# Substitutions in a minibinder against L-rhamnose mutarotase

The target is L-rhamnose mutarotase from *Zhihengliuella*.

Target sequence: MDATSGTIAGLVELGPEVTTTRACFLLHIRPERLAEYVEVHQRVWPRMLDALRRHGWRNYTLFLREDDGLVVGYFEADDVAAAQAAMDADPVNAEWQAEMAQFFVEDSVQEALLPYFRLPE

Starting binder sequence: GIREFIREVERARESASPEMRKILENIIIVLEKALKDPDLRKGILNYVKTLKQRARAAGLDSEEIRRLLDRIIEELRNQ

Computed backbone of the complex, before any changes:
């Protein structure tokens, strides 16, 4: 069977108008550095905010599970893959990610989550 | 080491598409920071892994670039 057989992703019936316009991802923050991580997000660089807006990130919100440092990121864009690629190519993001590097759990990745339901309009 | 990998990324960007070149330039930025501050290496590893995955999904990488990024990831993991 190919990769779609028996997968949960193969059960999802959402169309590209939903799946390409919102993204949700997980980050894993070292619990002992969590307060500091939250604090620096009260002072995100203006040029980083400008880059996010310029590259079409809308409603970008970070949610925290305080007990273990799990962070959920959510944003919307006309095309979230393109919006992420634009940030990947922007040197301000490399500088920001290097500044944030100290907070992450070792050898973790930004984990994309699968949208599987949207309340129809 | 990391300094040698920076030179390899500089060379690889010369033949990369405009989009991939920008990503490789960002990889140089974070590798330079990892060279100066070893405490950042593990988090920079995470970022490089994310960039590699997204570049591949977008069809921007090549076999050469993919192998180079794999070697960089291994270096950051072991340092």
């Amino acid at each position: 069977m190919d990769a779609t057989s028996g997968t949960i992703a193969g059960l999802v019936e959402l169309g590209p108008e939903v799946t390409t316009t919102r993204a949700c991802f997980l980050l894993h923050i070292r619990p002992e550095r969590l307060a500091e991580y939250v604090e620096v997000h009260q002072r995100v660089w203006p040029r980083m905010l400008d880059a996010l807006r310029r590259h079409g990130w809308r409603n970008y919100t970070l949610f925290l599970r305080e007990d273990d440092g799990l962070v959920v990121g959510y944003f919307e864009a006309d095309d979230v893959a393109a919006a992420q690629a634009a940030m990947d190519a922007d040197p301000v993001n490399a500088e920001w990610q290097a500044e944030m590097a100290q907070f992450f759990v070792e050898d973790s990745v930004q984990e994309a989550l699968l949208p599987y339901f949207r309340l129809p309009e | 080491g990391i300094r040698e990998f920076i030179r390899e990324v500089e060379r690889a960007r010369e033949s990369a598409s405009p989009e991939m070149r920008k990503i490789l330039e960002n990889i140089i930025i974070v590798l330079e920071k990892a060279l100066k501050d070893p405490d950042l290496r593990k988090g920079i590893l995470n970022y490089v892994k994310t960039l590699k995955q997204r570049a591949r999904a977008a069809g921007l990488d090549s076999e050469e670039i993919r192998r180079l990024l794999d070697r960089i990831i291994e270096e950051l993991r072991n340092q």

Every structure and every change in binding described here is a computed prediction, not a measurement.

## 1. T50L

T50L is predicted to stabilize the complex relative to the starting design. Thr50, on binder helix 3, only grazes the target's Gln110, whereas leucine rests against it, probably because the longer nonpolar side chain fills a gap. The binder's Tyr47 also gains a hydrogen bond to target Asn93. This design becomes the baseline, the best so far and the one that receives further substitutions.

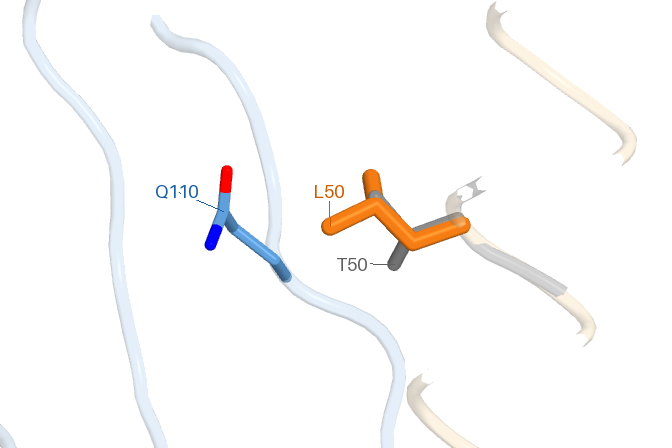
T50L beside target Gln110, with the old side chain in gray, the new one in orange and the target in blue. Only one of the repeated predictions is pictured each time, with dashes for its possible hydrogen bonds; only those that persist from model to model count as bonds in the text.

## 2. N26S

With N26S, predicted binding is essentially unchanged. Asn26, on binder helix 2, hydrogen-bonds to the target backbone at Asp88 and Asp90 and lies against Ala94. The shorter serine keeps only the bond to Asp88. Elsewhere, binder Leu45 leaves target Asp107, but binder Ile23, Ile44 and Leu50 pick up target Ala89, Ala98 and Val109, respectively, which may compensate. The baseline keeps Asn26.

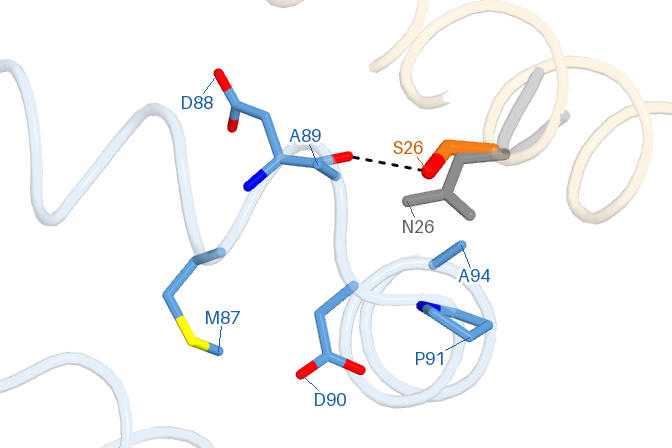
N26S with target Asp88, Asp90 and Ala94.

## 3. N26Y

N26Y has a strongly negative predicted effect. The binder can no longer be placed reliably on the target, so there are no tyrosine contacts to interpret. A likely explanation is that the ring is too bulky for a spot where asparagine approaches the target backbone at Asp88 and Asp90. The substitution is dropped.

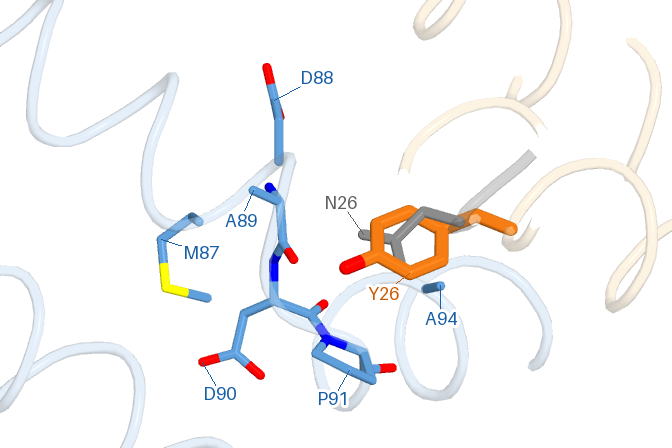
N26Y with the target stretch from Met87 to Pro91, and Ala94.

## 4. K42D

K42D leaves the design about level with the baseline by the score. Lys42, on binder helix 3, forms a salt bridge with target Glu106. Aspartate still touches Glu106, now setting like charges side by side, but finds a salt bridge of its own with target Arg30. The new attraction plausibly offsets the cost of reversing the charge. Lys42 stays.

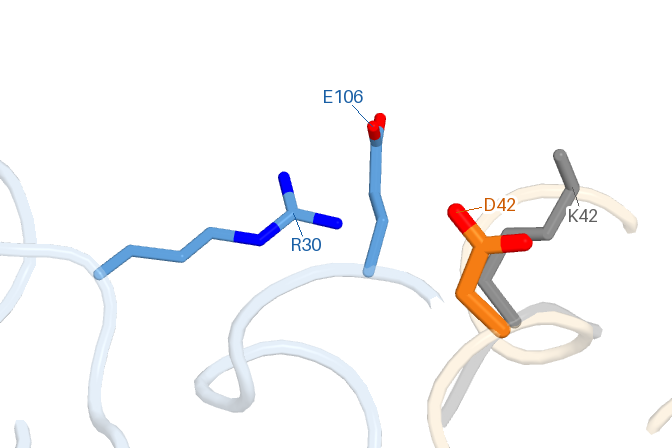
K42D with target Arg30 and Glu106.

## 5. I44Y

Predicted binding is much weaker with I44Y. Ile44, on binder helix 3, just brushes target Ala101, while tyrosine presses against both Ala98 and Ala101. Binder Lys33 and Lys49 gain contacts too, but Val30 loses target Ala94, Leu40 loses target Ala101, and Tyr47 loses its bond to target Asn93. The ring seems to act as a wedge against a helix whose alanines otherwise allow a close approach. Ile44 is retained.

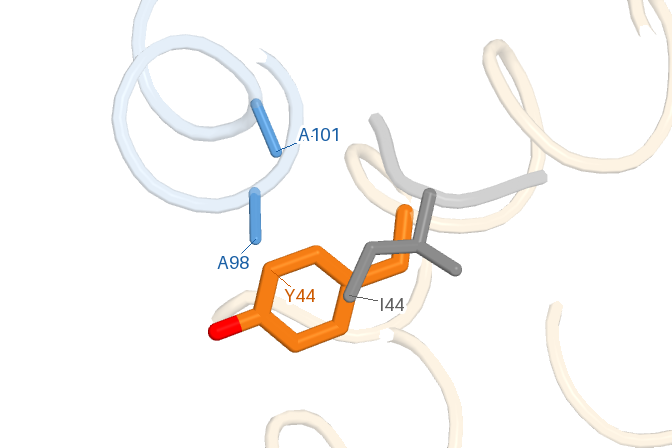
I44Y opposite target Ala98 and Ala101.

## 6. K22H, K49M and R54V

Together, K22H, K49M and R54V are predicted to destabilize the complex severely. In the baseline, Lys22 on binder helix 2 touches target Ala89. On helix 3, Lys49 pairs with target Asp107 and touches Val109, while Arg54 pairs with target Asp88, lies along Gln84 and hydrogen-bonds to Gln110. The variant has no dependable binding arrangement. Removing positive charges that face target aspartates is a plausible cause, though the substitutions cannot be judged separately. None is kept.

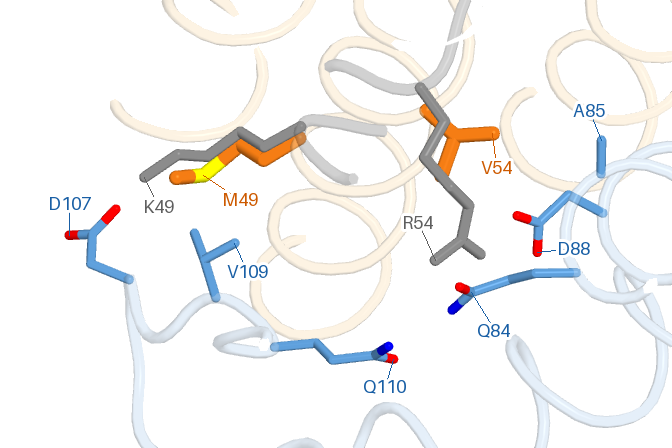
R54V and K49M with target Gln84, Asp88, Asp107, Val109 and Gln110.

## 7. K33M and Y47S

The design carrying K33M and Y47S is far inferior by the score. Lys33, on binder helix 2, normally leans on target Ala98, and binder Tyr47 covers target Ala94 and Gln97 while bonding to Asn93. With both replaced, the binder's position becomes uncertain. Serine could leave a hollow where the ring sits, but the methionine may also contribute. The baseline stands.

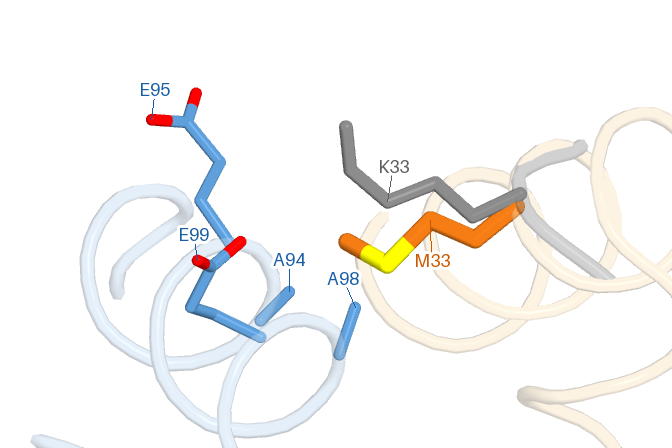
K33M, overlaid on the baseline pose, with target Ala94, Glu95, Ala98 and Glu99.

## 8. N26M

For N26M, the predicted effect is negative. Methionine spreads over target Ala89, Asp90, Pro91 and Ala94 but cannot reproduce asparagine's backbone hydrogen bonds. Binder Ile44 and Arg54 gain some packing, while Leu40 comes away from target Ala101 and Gln102. Taken with serine and tyrosine, this suggests that position 26 suits a small hydrogen-bonding side chain better than a larger one offering more surface. Asn26 remains.

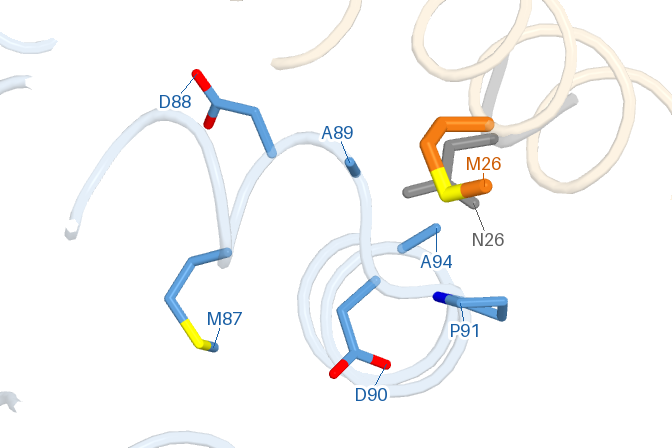
N26M with target Asp88, Ala89, Asp90, Pro91 and Ala94.

## 9. Y47F, Q53E and A55S

Combining Y47F, Q53E and A55S gives stronger predicted binding. All three lie on binder helix 3. Phe47 keeps the ring against target Ala94 and Gln97 and gives up the hydrogen bond to Asn93, so the hydroxyl appears dispensable. Glu53, like the glutamine before it, only skims target Val109, and position 55 has no lasting target contact in either form. The contacts do not explain the gain or assign it to any one substitution. All three enter the baseline.

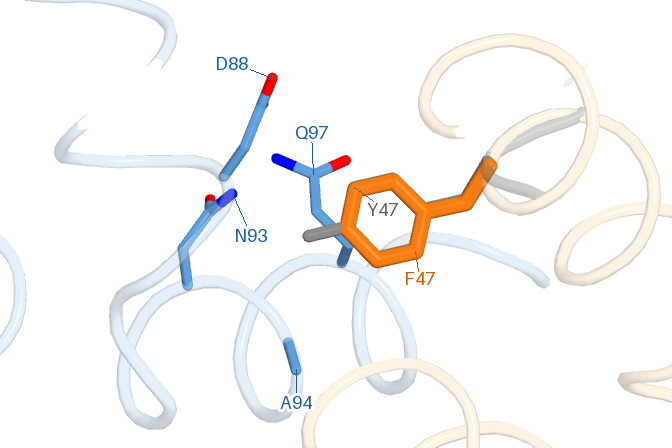
Y47F with target Asp88, Asn93, Ala94 and Gln97.

## 10. L40F, K42R and L50F

L40F, K42R and L50F are jointly predicted to destabilize the complex a great deal. On binder helix 3, Phe40 keeps target Gln102 but trades Ala101 for Glu99. Arg42 preserves the salt bridge to target Glu106. Phe50 touches only target Gln110, whereas the baseline leucine also reaches Val109. New contacts from binder Ile23 to target Asp88 and binder Lys33 to target Glu99 do not rescue the design. The rigid rings may fit less well than the leucines, though neither is tested alone. The set is discarded.

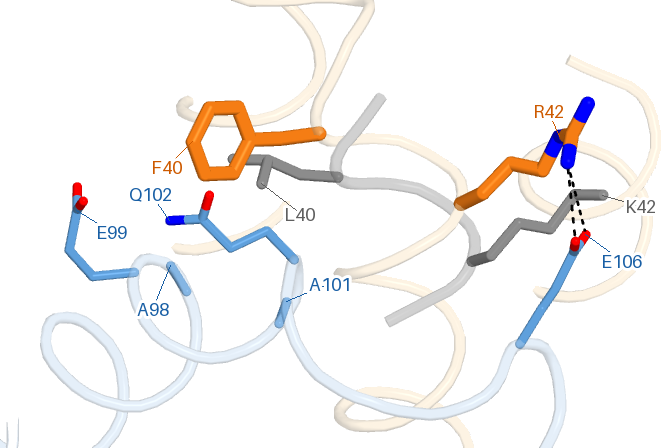
L40F and K42R with target Glu99, Ala101, Gln102 and Glu106.

## 11. E53V

The predicted effect of E53V is neutral. The binder's Glu53 has only a glancing contact with target Val109, and valine makes no consistent contact at all. This position seems peripheral, with little depending on its negative charge. The baseline keeps Glu53.

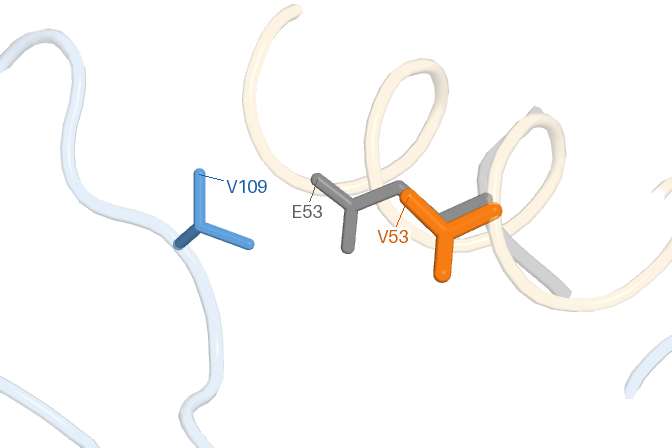
E53V near target Val109.

## 12. K42D and R54F

Pairing K42D with R54F makes predicted binding far weaker. The substitutions remove the binder's charged partners for target Glu106 and Asp88, and no trustworthy model of the complex emerges. Because K42D alone is neutral on an earlier baseline, suspicion falls mainly on R54F. Phenylalanine can supply neither the salt bridge to target Asp88 nor the hydrogen bond to Gln110. Neither substitution is carried forward.

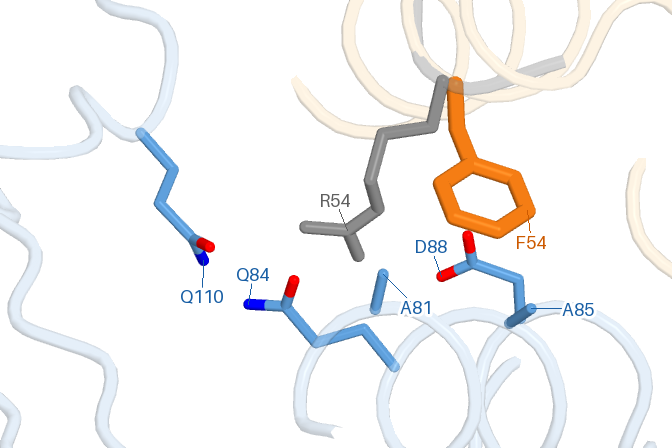
R54F, overlaid on the baseline pose, with target Gln84, Asp88 and Gln110.

## 13. I23Q

I23Q is markedly inferior to the baseline by the score. On binder helix 2, both isoleucine and glutamine make only marginal contact with target Asp88, so the local contacts say little. However, binder Asn26 loses its bond to the backbone of target Asp90, and binder Leu40 loses target Ala101. Isoleucine may help seat the binder's helices so that other residues can engage. It stays in place.

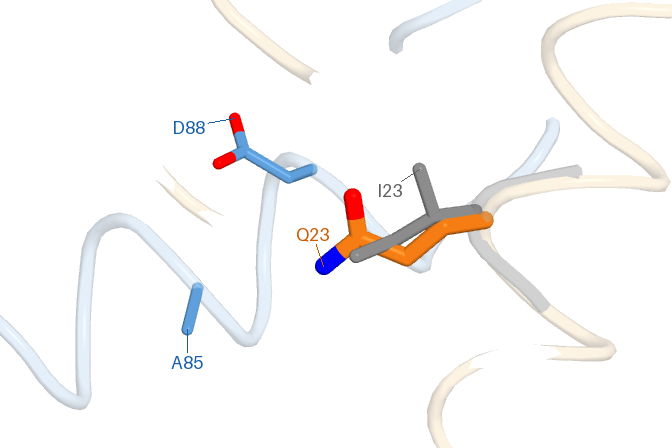
I23Q near target Ala85 and Asp88.

## 14. R54E

R54E is predicted to destabilize the complex greatly. The binder's Arg54 ordinarily ties together target Gln84, Asp88 and Gln110, and with glutamate there the binder finds no well-defined docking position. Reversing the charge presumably turns attraction to Asp88 into repulsion. As a lone substitution, this supports the importance of Arg54 suggested by designs 6 and 12. The arginine is kept.

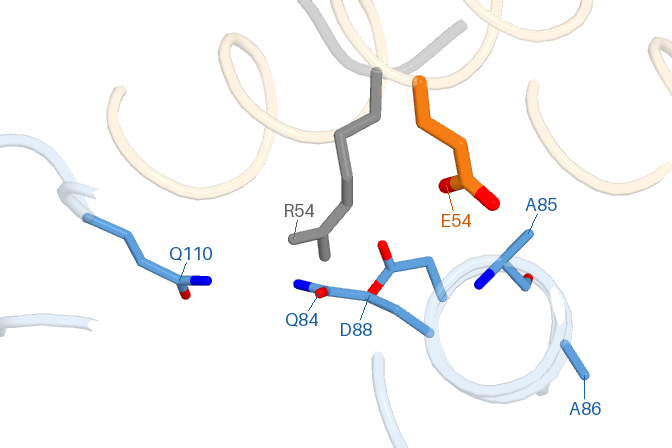
R54E with target Gln84, Ala85, Asp88 and Gln110.

## 15. K36E and L45A

With K36E and L45A, the predicted effect is positive. Position 36, on binder helix 2, has no persistent target contact as either lysine or glutamate. On helix 3, shortening Leu45 to alanine removes a faint contact with target Asp107, and binder Lys49 loses its salt bridge to that same aspartate. These contacts do not account for the improvement, and the two substitutions cannot be separated. Both join the baseline.

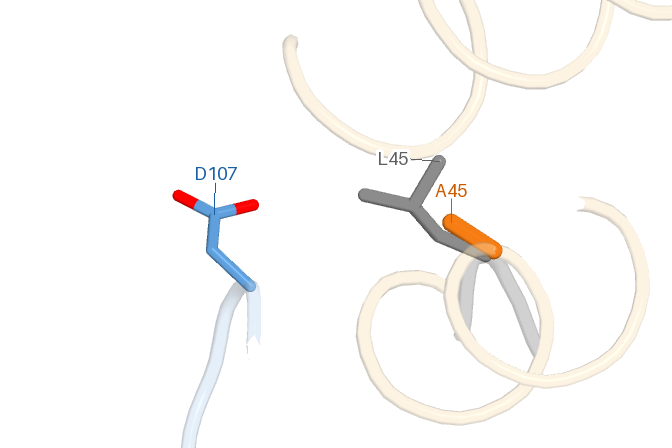
L45A near target Asp107.

## 16. L51K

Predicted binding becomes much weaker with L51K. Leu51, on binder helix 3, sits against target Asp88. Lysine keeps that contact and adds a salt bridge, but binder Asn26 loses its hydrogen bond to the backbone of target Asp90. Asp88 already has a partner in binder Arg54, so another positive charge may cost more in crowding and lost hydration than it returns. Leu51 is retained.

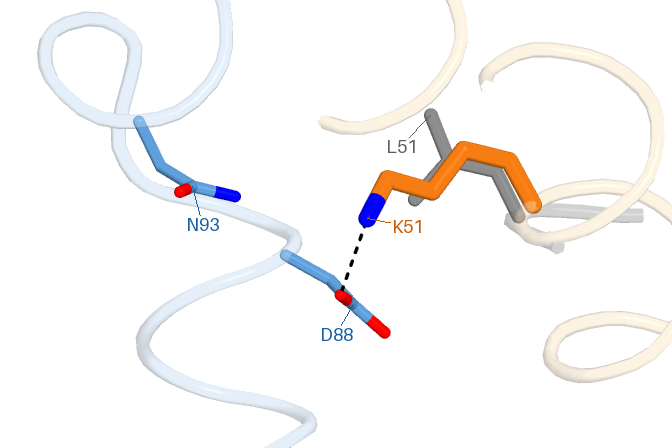
L51K with target Asp88 and Asn93.

## 17. K22F

K22F makes no appreciable difference to predicted binding. From binder helix 2, lysine and phenylalanine both rest on target Ala89, suggesting that either an aliphatic stem or a ring can cover that methyl group. Binder Asn46 loses its packing against target Asp107 at no evident net cost. The baseline keeps Lys22.

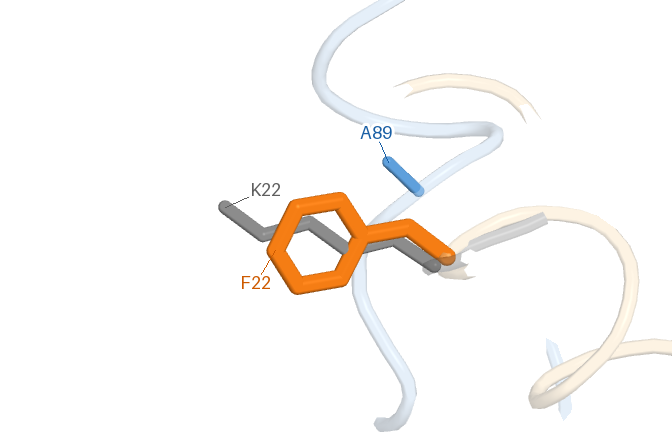
K22F beside target Ala89.

## 18. G43A

G43A yields a design that is far inferior by the score. Gly43, on binder helix 3, scarcely meets target Ala101, and the added methyl group makes a firmer contact. Meanwhile binder Asn46, one turn along, loses its hydrogen bond to the backbone of target Val105 and its packing against Asp107 and Ser108. Even a methyl group apparently props the helix away from this target loop. Gly43 stays.

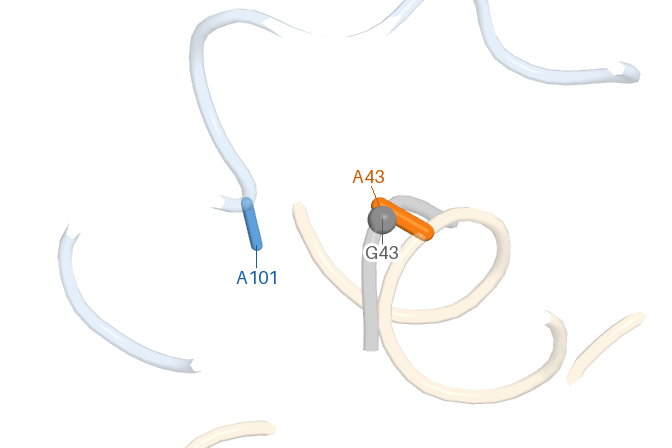
G43A opposite target Ala101.

## The resulting binder

The best overall is design 15, which carries K36E, L45A, Y47F, T50L, Q53E and A55S. It is far superior to the starting design by the score, and its interface is predicted with confidence.

Final binder sequence: GIREFIREVERARESASPEMRKILENIIIVLEKALEDPDLRKGIANFVKLLKERSRAAGLDSEEIRRLLDRIIEELRNQ

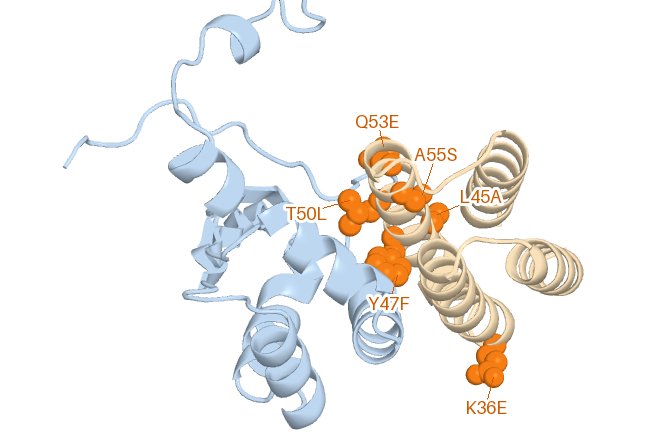
The whole final complex, with the target in pale blue, the binder in pale orange and the side chains that differ from the start as orange spheres.

## What the target wants from a binder

The predictions favor a close fit of binder helices 2 and 3 against the target's Ala94, Ala98 and Ala101, secured by polar contacts on either side. The clearest anchor is binder Arg54, paired with target Asp88, since every design replacing it fares far worse. Binder position 26 favors a small hydrogen-bond donor, asparagine or serine, for the target backbone around Asp88. Binder Asn46 bonds to the target backbone at Val105, Asp107 and Ser108, and Arg77 on helix 4 pairs with target Asp107, although neither position is varied.

Among the binder's nonpolar residues, the predictions favor a ring at 47 over target Ala94 and Gln97, leucine at 50 against target Val109 and Gln110, and leucine at 51 beside target Asp88. Binder Leu40 covers target Ala101 and Gln102, though the evidence at 40 and 47 comes only from combined substitutions. Gly43, Ile44 and Ile23 are worth preserving despite their modest direct contacts, while binder positions 22, 42 and 53 tolerate the single substitutions tried.

The changes to avoid in the binder are extra bulk at 26, 43 or 44, a polar or charged replacement at 23 or 51, and loss of the arginine at 54. A new contact, even a salt bridge, tends not to improve predicted binding when it comes at the expense of the hydrogen bonds to the target's backbone.